The target is an ASCH domain-containing protein from the TACK group.

Target sequence: MKVLKFKGKYKSWIISGRKRSTIRMETSLNPGDLVYLEAGEERIGEAIIREVRELSLGEIDDDLAREDGFQSVDDLIDELISIYGDEIFNRRLKLIRFDLIGRD

Starting antibody Fv, with heavy and light chains each numbered sequentially: VH: QVQLVQSGAEVKKPGSSVKVSCKASGYTSLLVYIEWVRQAPGQGLEWMGIIRAYIGKADYNQRFKGRVTITADESTSTAYMELSSLRSEDTAVYYCARRLRINGERFELWGQGTLVTVSS VL: DIVMTQTPLSLSVTPGQPASISCRSSQSLQDPFFPPELHWYLQKPGQSPQLLIYEVSNRASGVPDRFSGSGSGTDFTLKISRVEAEDVGVYYCMQSKQKPPTFGQGTKLEIK

All structures and changes in binding described here are computed predictions, not laboratory measurements.

## Variant 1: light P32→R

Light P32 lies in CDR-L1 and makes no steady contact with the target. Its mutation to arginine increases predicted binding, and this variant becomes the parent, the design on which further mutations are made. The arginine has no lasting partner either, so contacts do not explain the gain. Removing proline may relax a loop whose neighbouring residues do reach the target.

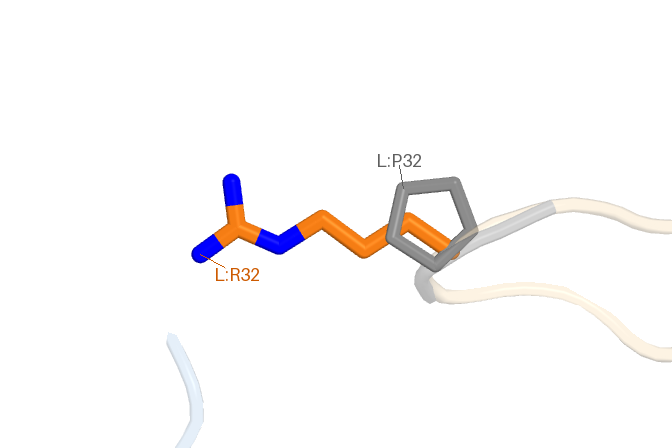
Light P32→R, with the old side chain gray and the new one orange; target residues, blue in other close-ups, are too distant to be drawn. These views use one predicted model apiece and draw its polar contacts as dashes; the text follows the consensus of the predictions, so the two can differ.

## Variant 2: heavy R98→L

Heavy R98, in CDR-H3, forms a salt bridge with target D78. With leucine in its place, predicted binding comes out far weaker than for the parent. The variant cannot be placed reliably on the target, so its contacts are unknown. A likely cost is that a hydrocarbon side chain offers nothing to the charge of D78.

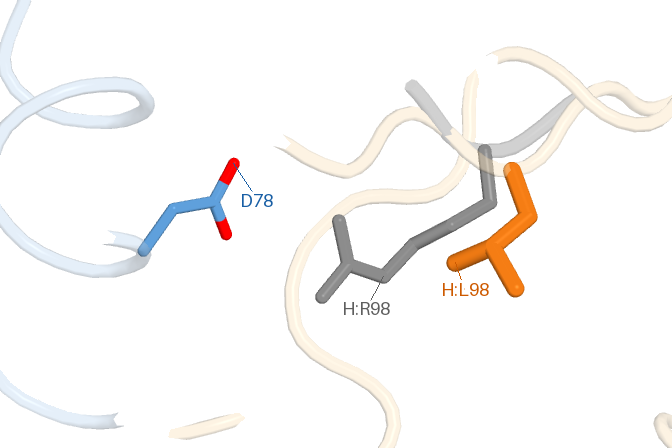
Heavy R98→L, laid onto the parent's pose, with target D78.

## Variant 3: heavy Y54→F

Heavy Y54, in CDR-H2, rests against the hydrophobic target residues L57, I77 and F89. Removing its hydroxyl is predicted to be unfavorable. Phenylalanine keeps these partners and adds target V73, while heavy Y33 gains contact with target I77. The added packing leaves the loss unexplained, although the hydroxyl may suit a partly exposed edge of the patch.

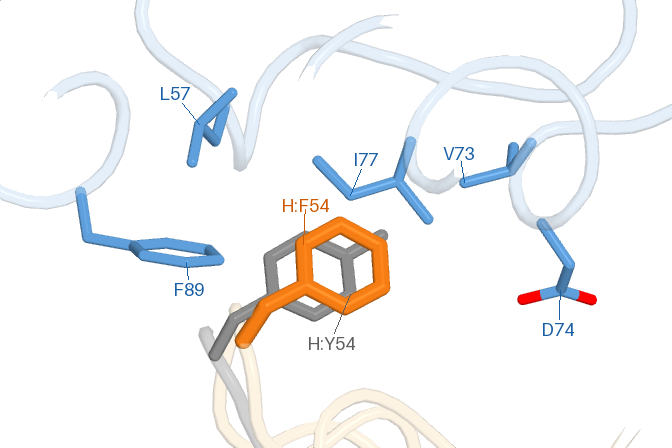
Heavy Y54→F among target L57, V73, D74, I77 and F89.

## Variant 4: light K97→E

This mutation reverses the charge of light K97, a CDR-L3 residue with no persistent target contact. The modelled complex is much less stable as a result. The glutamate only grazes target Q71, but light E37 now lies near the like-charged target D75, and heavy I55 loses target L57 and G58. Extra negative charge may shift the antibody on this acidic surface.

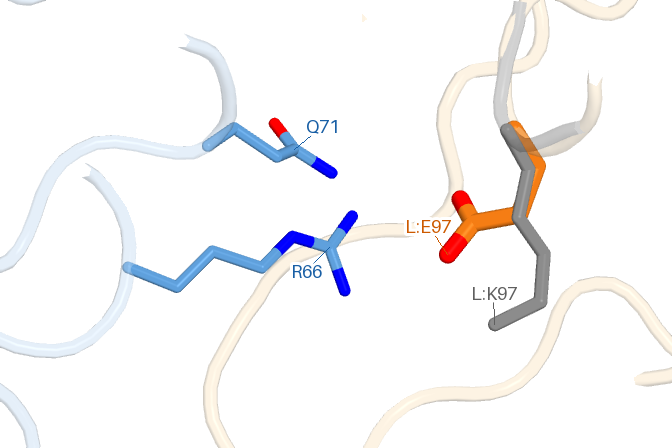
Light K97→E with target R66 and Q71.

## Variant 5: heavy R52→K

Heavy R52, in CDR-H2, makes a salt bridge with target D74. Lysine preserves the charge, and the predicted change in binding is a large decrease. The new side chain only brushes target V73 and D74. Positive charge alone thus seems insufficient, and the bridge probably depends on the reach and forked guanidinium group of arginine.

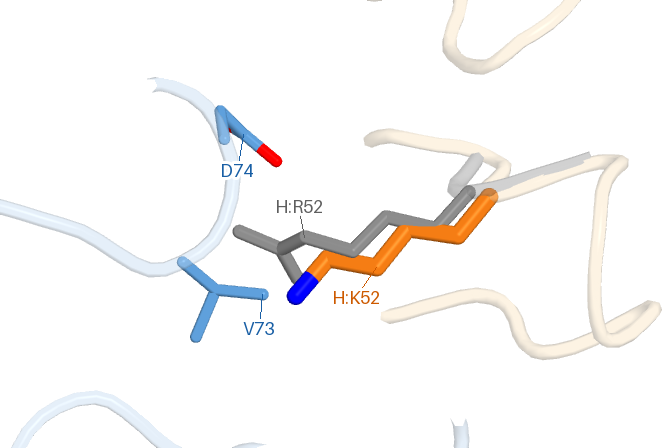
Heavy R52→K beside target V73 and D74.

## Variant 6: light F34→Y

Light F34, in CDR-L1, packs against target R18, R66, G69, F70 and Q71. With tyrosine here, computed binding is weaker than for the parent. The ring retains its neighbours and adds a hydrogen bond to the backbone of target R66, but heavy R101 loses its backbone hydrogen bond to target D78. Accommodating the hydroxyl may disturb the fit elsewhere in the interface.

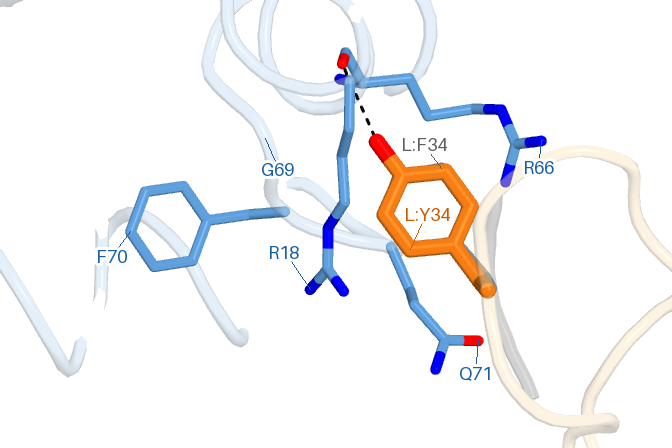
Light F34→Y against target R18, R66, G69, F70 and Q71.

## Variant 7: heavy I55→F

Heavy I55, in CDR-H2, lies against target L57 and G58. Enlarging it to phenylalanine is strongly unfavorable in the prediction. The ring keeps G58, gives up L57 and reaches target V73 and I77. Since these new partners are also hydrophobic, the difficulty is more plausibly one of shape and bulk than of polarity.

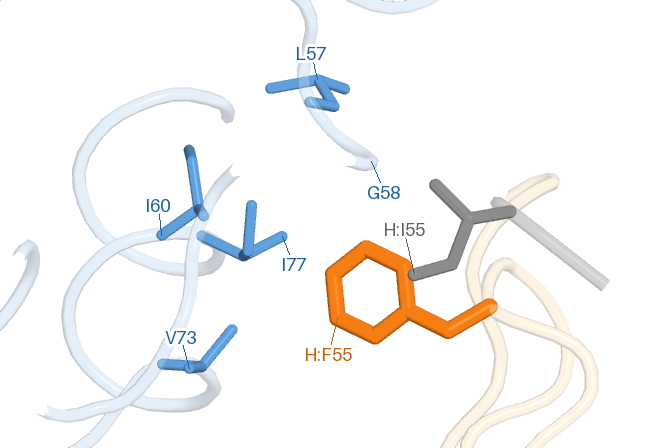
Heavy I55→F with target L57, G58, I60, V73 and I77.

## Variant 8: light R32→E

Light R32, carried forward from variant 1, has no regular partner on the target. Following its mutation to glutamate, the modelled complex is about equally stable, and the parent keeps arginine. Glutamate likewise forms no steady contact. The similar performance of opposite charges suggests that the earlier gain comes from losing proline.

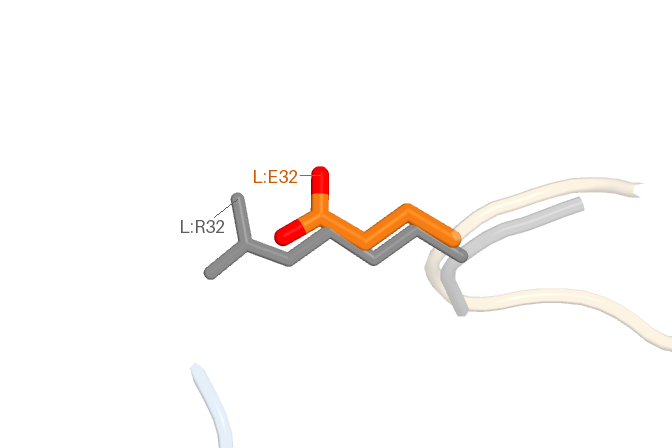
Light R32→E, with no target residue near enough to be drawn.

## Variant 9: heavy L30→H

In the parent, heavy L30 of CDR-H1 touches target F89. Histidine produces essentially no change in predicted binding and is not adopted. It maintains the contact with F89 and also meets target D86. The position appears tolerant, and an additional contact is not necessarily an advantage.

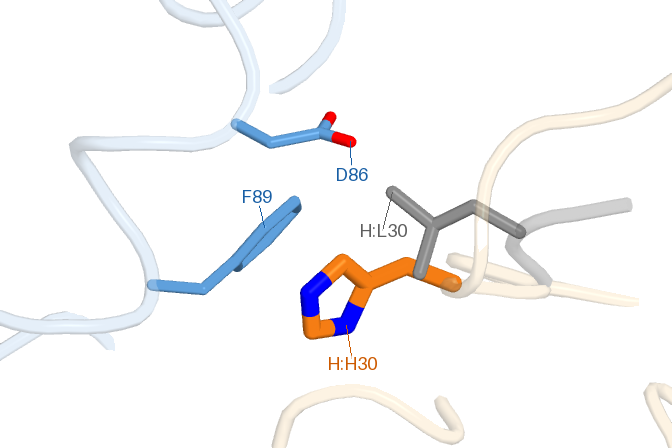
Heavy L30→H near target D86 and F89.

## Variant 10: heavy R52→F

Here the arginine that pairs with target D74 gives way to an aromatic ring. Binding is predicted to be far weaker than for the parent. Phenylalanine settles against target V73, and the backbone hydrogen bond from light P35 to target Q71 disappears. Nonpolar packing apparently cannot replace the salt bridge.

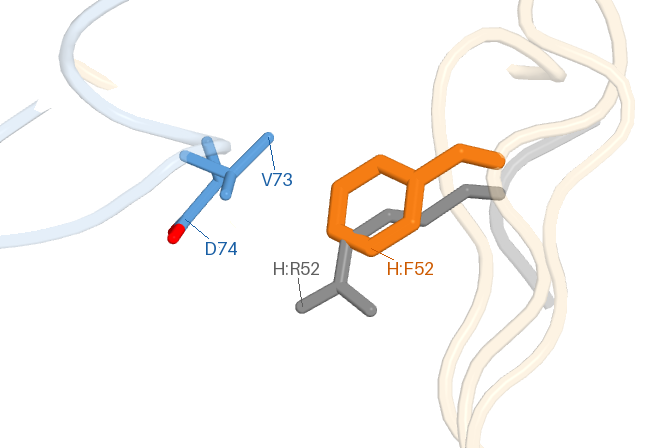
Heavy R52→F with target V73 and D74.

## Variant 11: heavy R52→Y

Tyrosine replaces the charged group that heavy R52 presents to target D74 with a ring and a hydroxyl. The computed effect is strongly unfavorable. No dependable binding arrangement emerges, so new contacts cannot be assigned. Loss of the salt bridge is again the simplest interpretation.

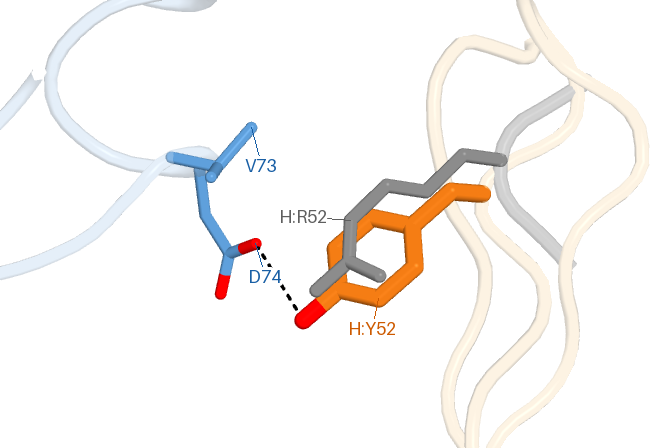
Heavy R52→Y shown with target V73 and D74.

## Variant 12: heavy R52→H

Histidine is shorter than the arginine that bridges to target D74, and is mostly uncharged at neutral pH. After this mutation, the predicted complex is far less stable. Histidine forms a hydrogen bond to D74, and light E55 gains one to target Q71. These bonds seem a poor substitute for the ion pair.

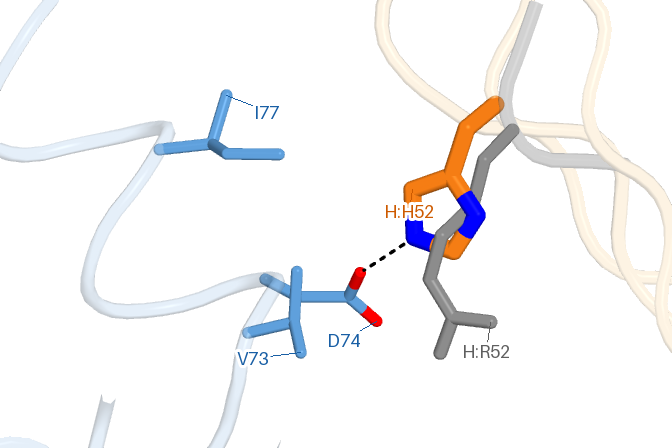
Heavy R52→H beside target V73, D74 and I77.

## Variant 13: heavy Y33→R

Heavy Y33, in CDR-H1, packs against target D74 and D78 and forms a hydrogen bond with the latter. Arginine increases predicted binding, and this variant becomes the parent.

Heavy R33 forms salt bridges with both aspartates, still packs against D74 and makes a hydrogen bond to its backbone. Elsewhere, light E37 gains a hydrogen bond to target Q71, and heavy R98 loses its bridge to target D78. The aspartates lie about a helical turn apart, which probably lets a single arginine serve both and take over part of the role of heavy R98.

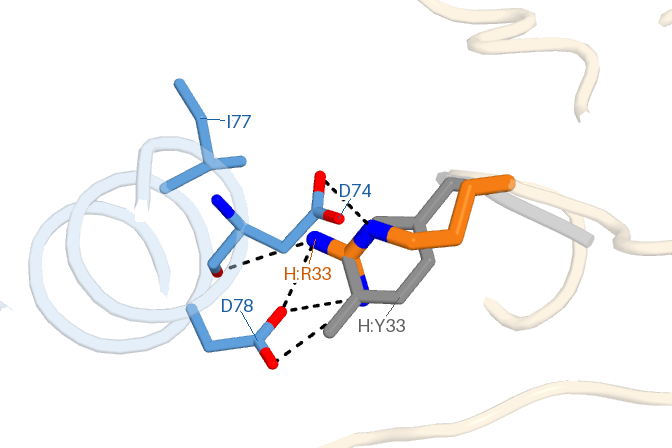
Heavy Y33→R with target D74, I77 and D78.

## Variant 14: heavy R99→Y

In the new parent, heavy R99 of CDR-H3 also forms a salt bridge with target D74. With tyrosine, modelled binding comes out weaker. The ring lies against D74 and makes hydrogen bonds to target S72 and D75. Meanwhile, heavy R101 stops packing against D75, and light E37 loses its hydrogen bond to target Q71. Both the missing positive charge and the disturbance of other contacts may contribute.

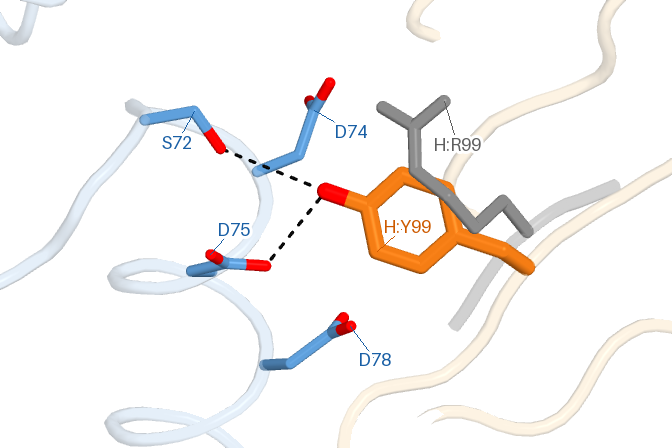
Heavy R99→Y among target S72, D74, D75 and D78.

## Variant 15: light E37→Q

Light E37, in CDR-L1, touches target Q71 and forms a hydrogen bond with it. Exchanging the carboxylate for an amide is predicted to be favorable, and the mutation is carried forward into the parent.

Glutamine still packs against Q71, but the hydrogen bond is gone, as is that from the backbone of light P35 to Q71. The direct contacts therefore do not account for the gain. A plausible cause is reduced repulsion from the acidic helix, given that light E37 approaches target D75 in variant 4.

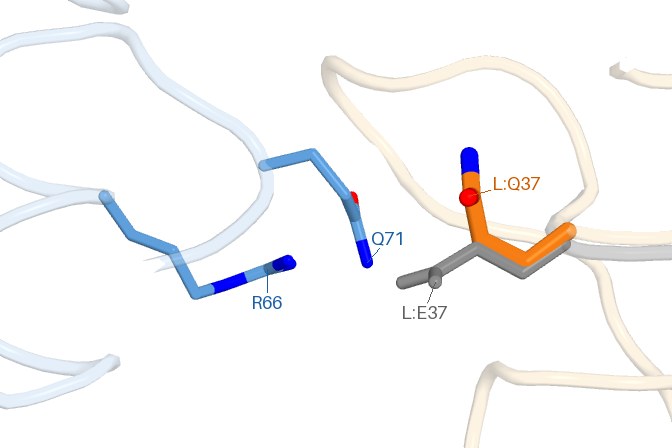
Light E37→Q near target R66 and Q71.

## Variant 16: heavy R52→K

Heavy R52 still bridges to target D74, which it now shares with heavy R33. Following mutation to lysine in this background, the computed complex is less stable. Lysine again makes only glancing contact with target V73 and D74. The penalty is clear but smaller than in variant 5, perhaps because heavy R33 partly compensates, although the parents also differ at light position 37.

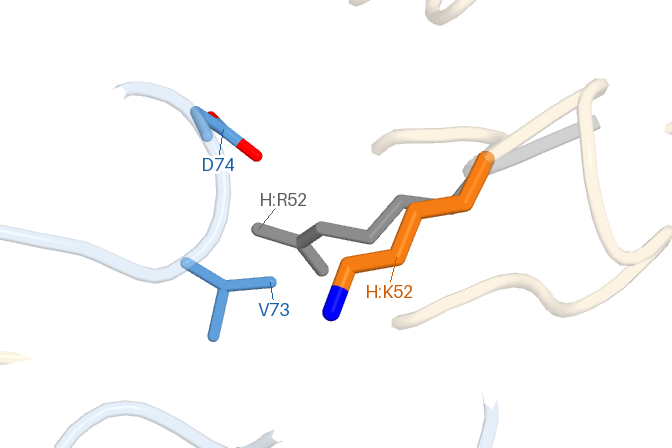
Heavy R52→K with target V73 and D74.

## Variant 17: heavy Y54→F

Heavy Y54 continues to cover target L57, I77 and F89 in the current parent. Phenylalanine decreases predicted binding, as it does in variant 3. It touches the same residues as tyrosine, so the contacts again offer no explanation. Agreement between the two backgrounds suggests that the hydroxyl matters even without an identified partner.

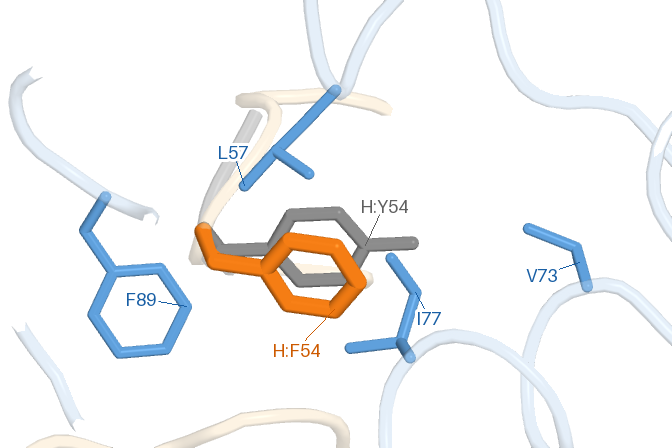
Heavy Y54→F against target L57, V73, I77 and F89.

## Variant 18: heavy R52→H

Histidine replaces heavy R52, the salt-bridge partner of target D74, now in the presence of heavy R33 and light Q37. Predicted binding is weaker than for the parent, though by less than in variant 12. Histidine makes a hydrogen bond to D74, while heavy R33 loses its bond to the backbone of that residue. The arginines at heavy positions 33 and 52 thus appear to complement each other.

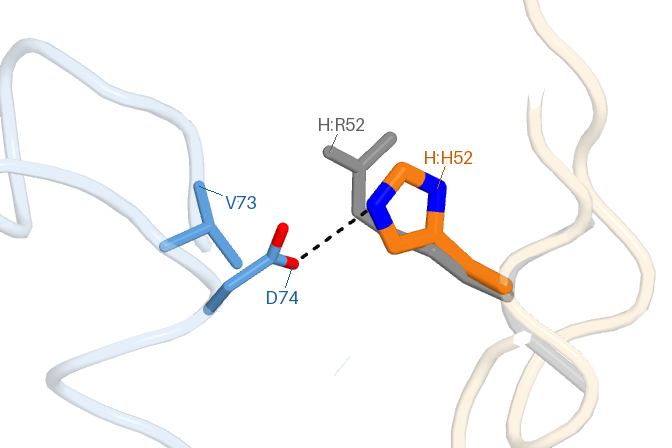
Heavy R52→H next to target V73 and D74.

## The resulting design and the preferences of the target

The best design is variant 15, which combines light P32→R, heavy Y33→R and light E37→Q. It is predicted to bind far better than the starting antibody, and its interface is modelled with confidence.

Final sequence: VH: QVQLVQSGAEVKKPGSSVKVSCKASGYTSLLVRIEWVRQAPGQGLEWMGIIRAYIGKADYNQRFKGRVTITADESTSTAYMELSSLRSEDTAVYYCARRLRINGERFELWGQGTLVTVSS VL: DIVMTQTPLSLSVTPGQPASISCRSSQSLQDRFFPPQLHWYLQKPGQSPQLLIYEVSNRASGVPDRFSGSGSGTDFTLKISRVEAEDVGVYYCMQSKQKPPTFGQGTKLEIK

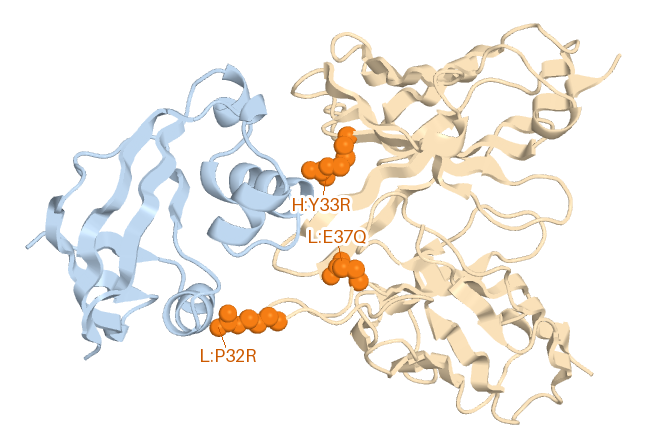
The whole final complex, with the target pale blue, the binder pale orange and the side chains that differ from the start as orange spheres.

The predictions favor a binder that meets the acidic target helix with arginines: heavy R52 at D74, heavy R33 across D74 and D78, and heavy R101 at D75. Heavy position 52 is especially selective, since lysine, histidine, phenylalanine and tyrosine all lower predicted binding. Arginine is also preferred to tyrosine at heavy 99 and, in the earlier background, to leucine at heavy 98, although neither position is among the steady contacts of the final complex.

On either side of this charged centre, the predictions favor the existing packing residues. Heavy Y54 and I55 cover the patch formed by target L57, G58, I77 and F89, and phenylalanine is a poorer choice at both. Heavy L30, which tolerates histidine, and heavy V32 extend the contact over target F89 and I81. On the light chain, F34 is preferred to tyrosine against target R18, R66 and the G69 to Q71 loop. It is supported by light F33 on target S16 to R18 and by the salt bridge from light D31 to target R66, neither of which is tested by mutation.

Light position 37 favors a neutral amide over an acid, and light 32 accepts either arginine or glutamate in place of proline. The changes to avoid, on these predictions, are glutamate at light 37 or 97, aromatic bulk at heavy 55, and trading an arginine salt bridge on the acidic helix for packing or neutral hydrogen bonds.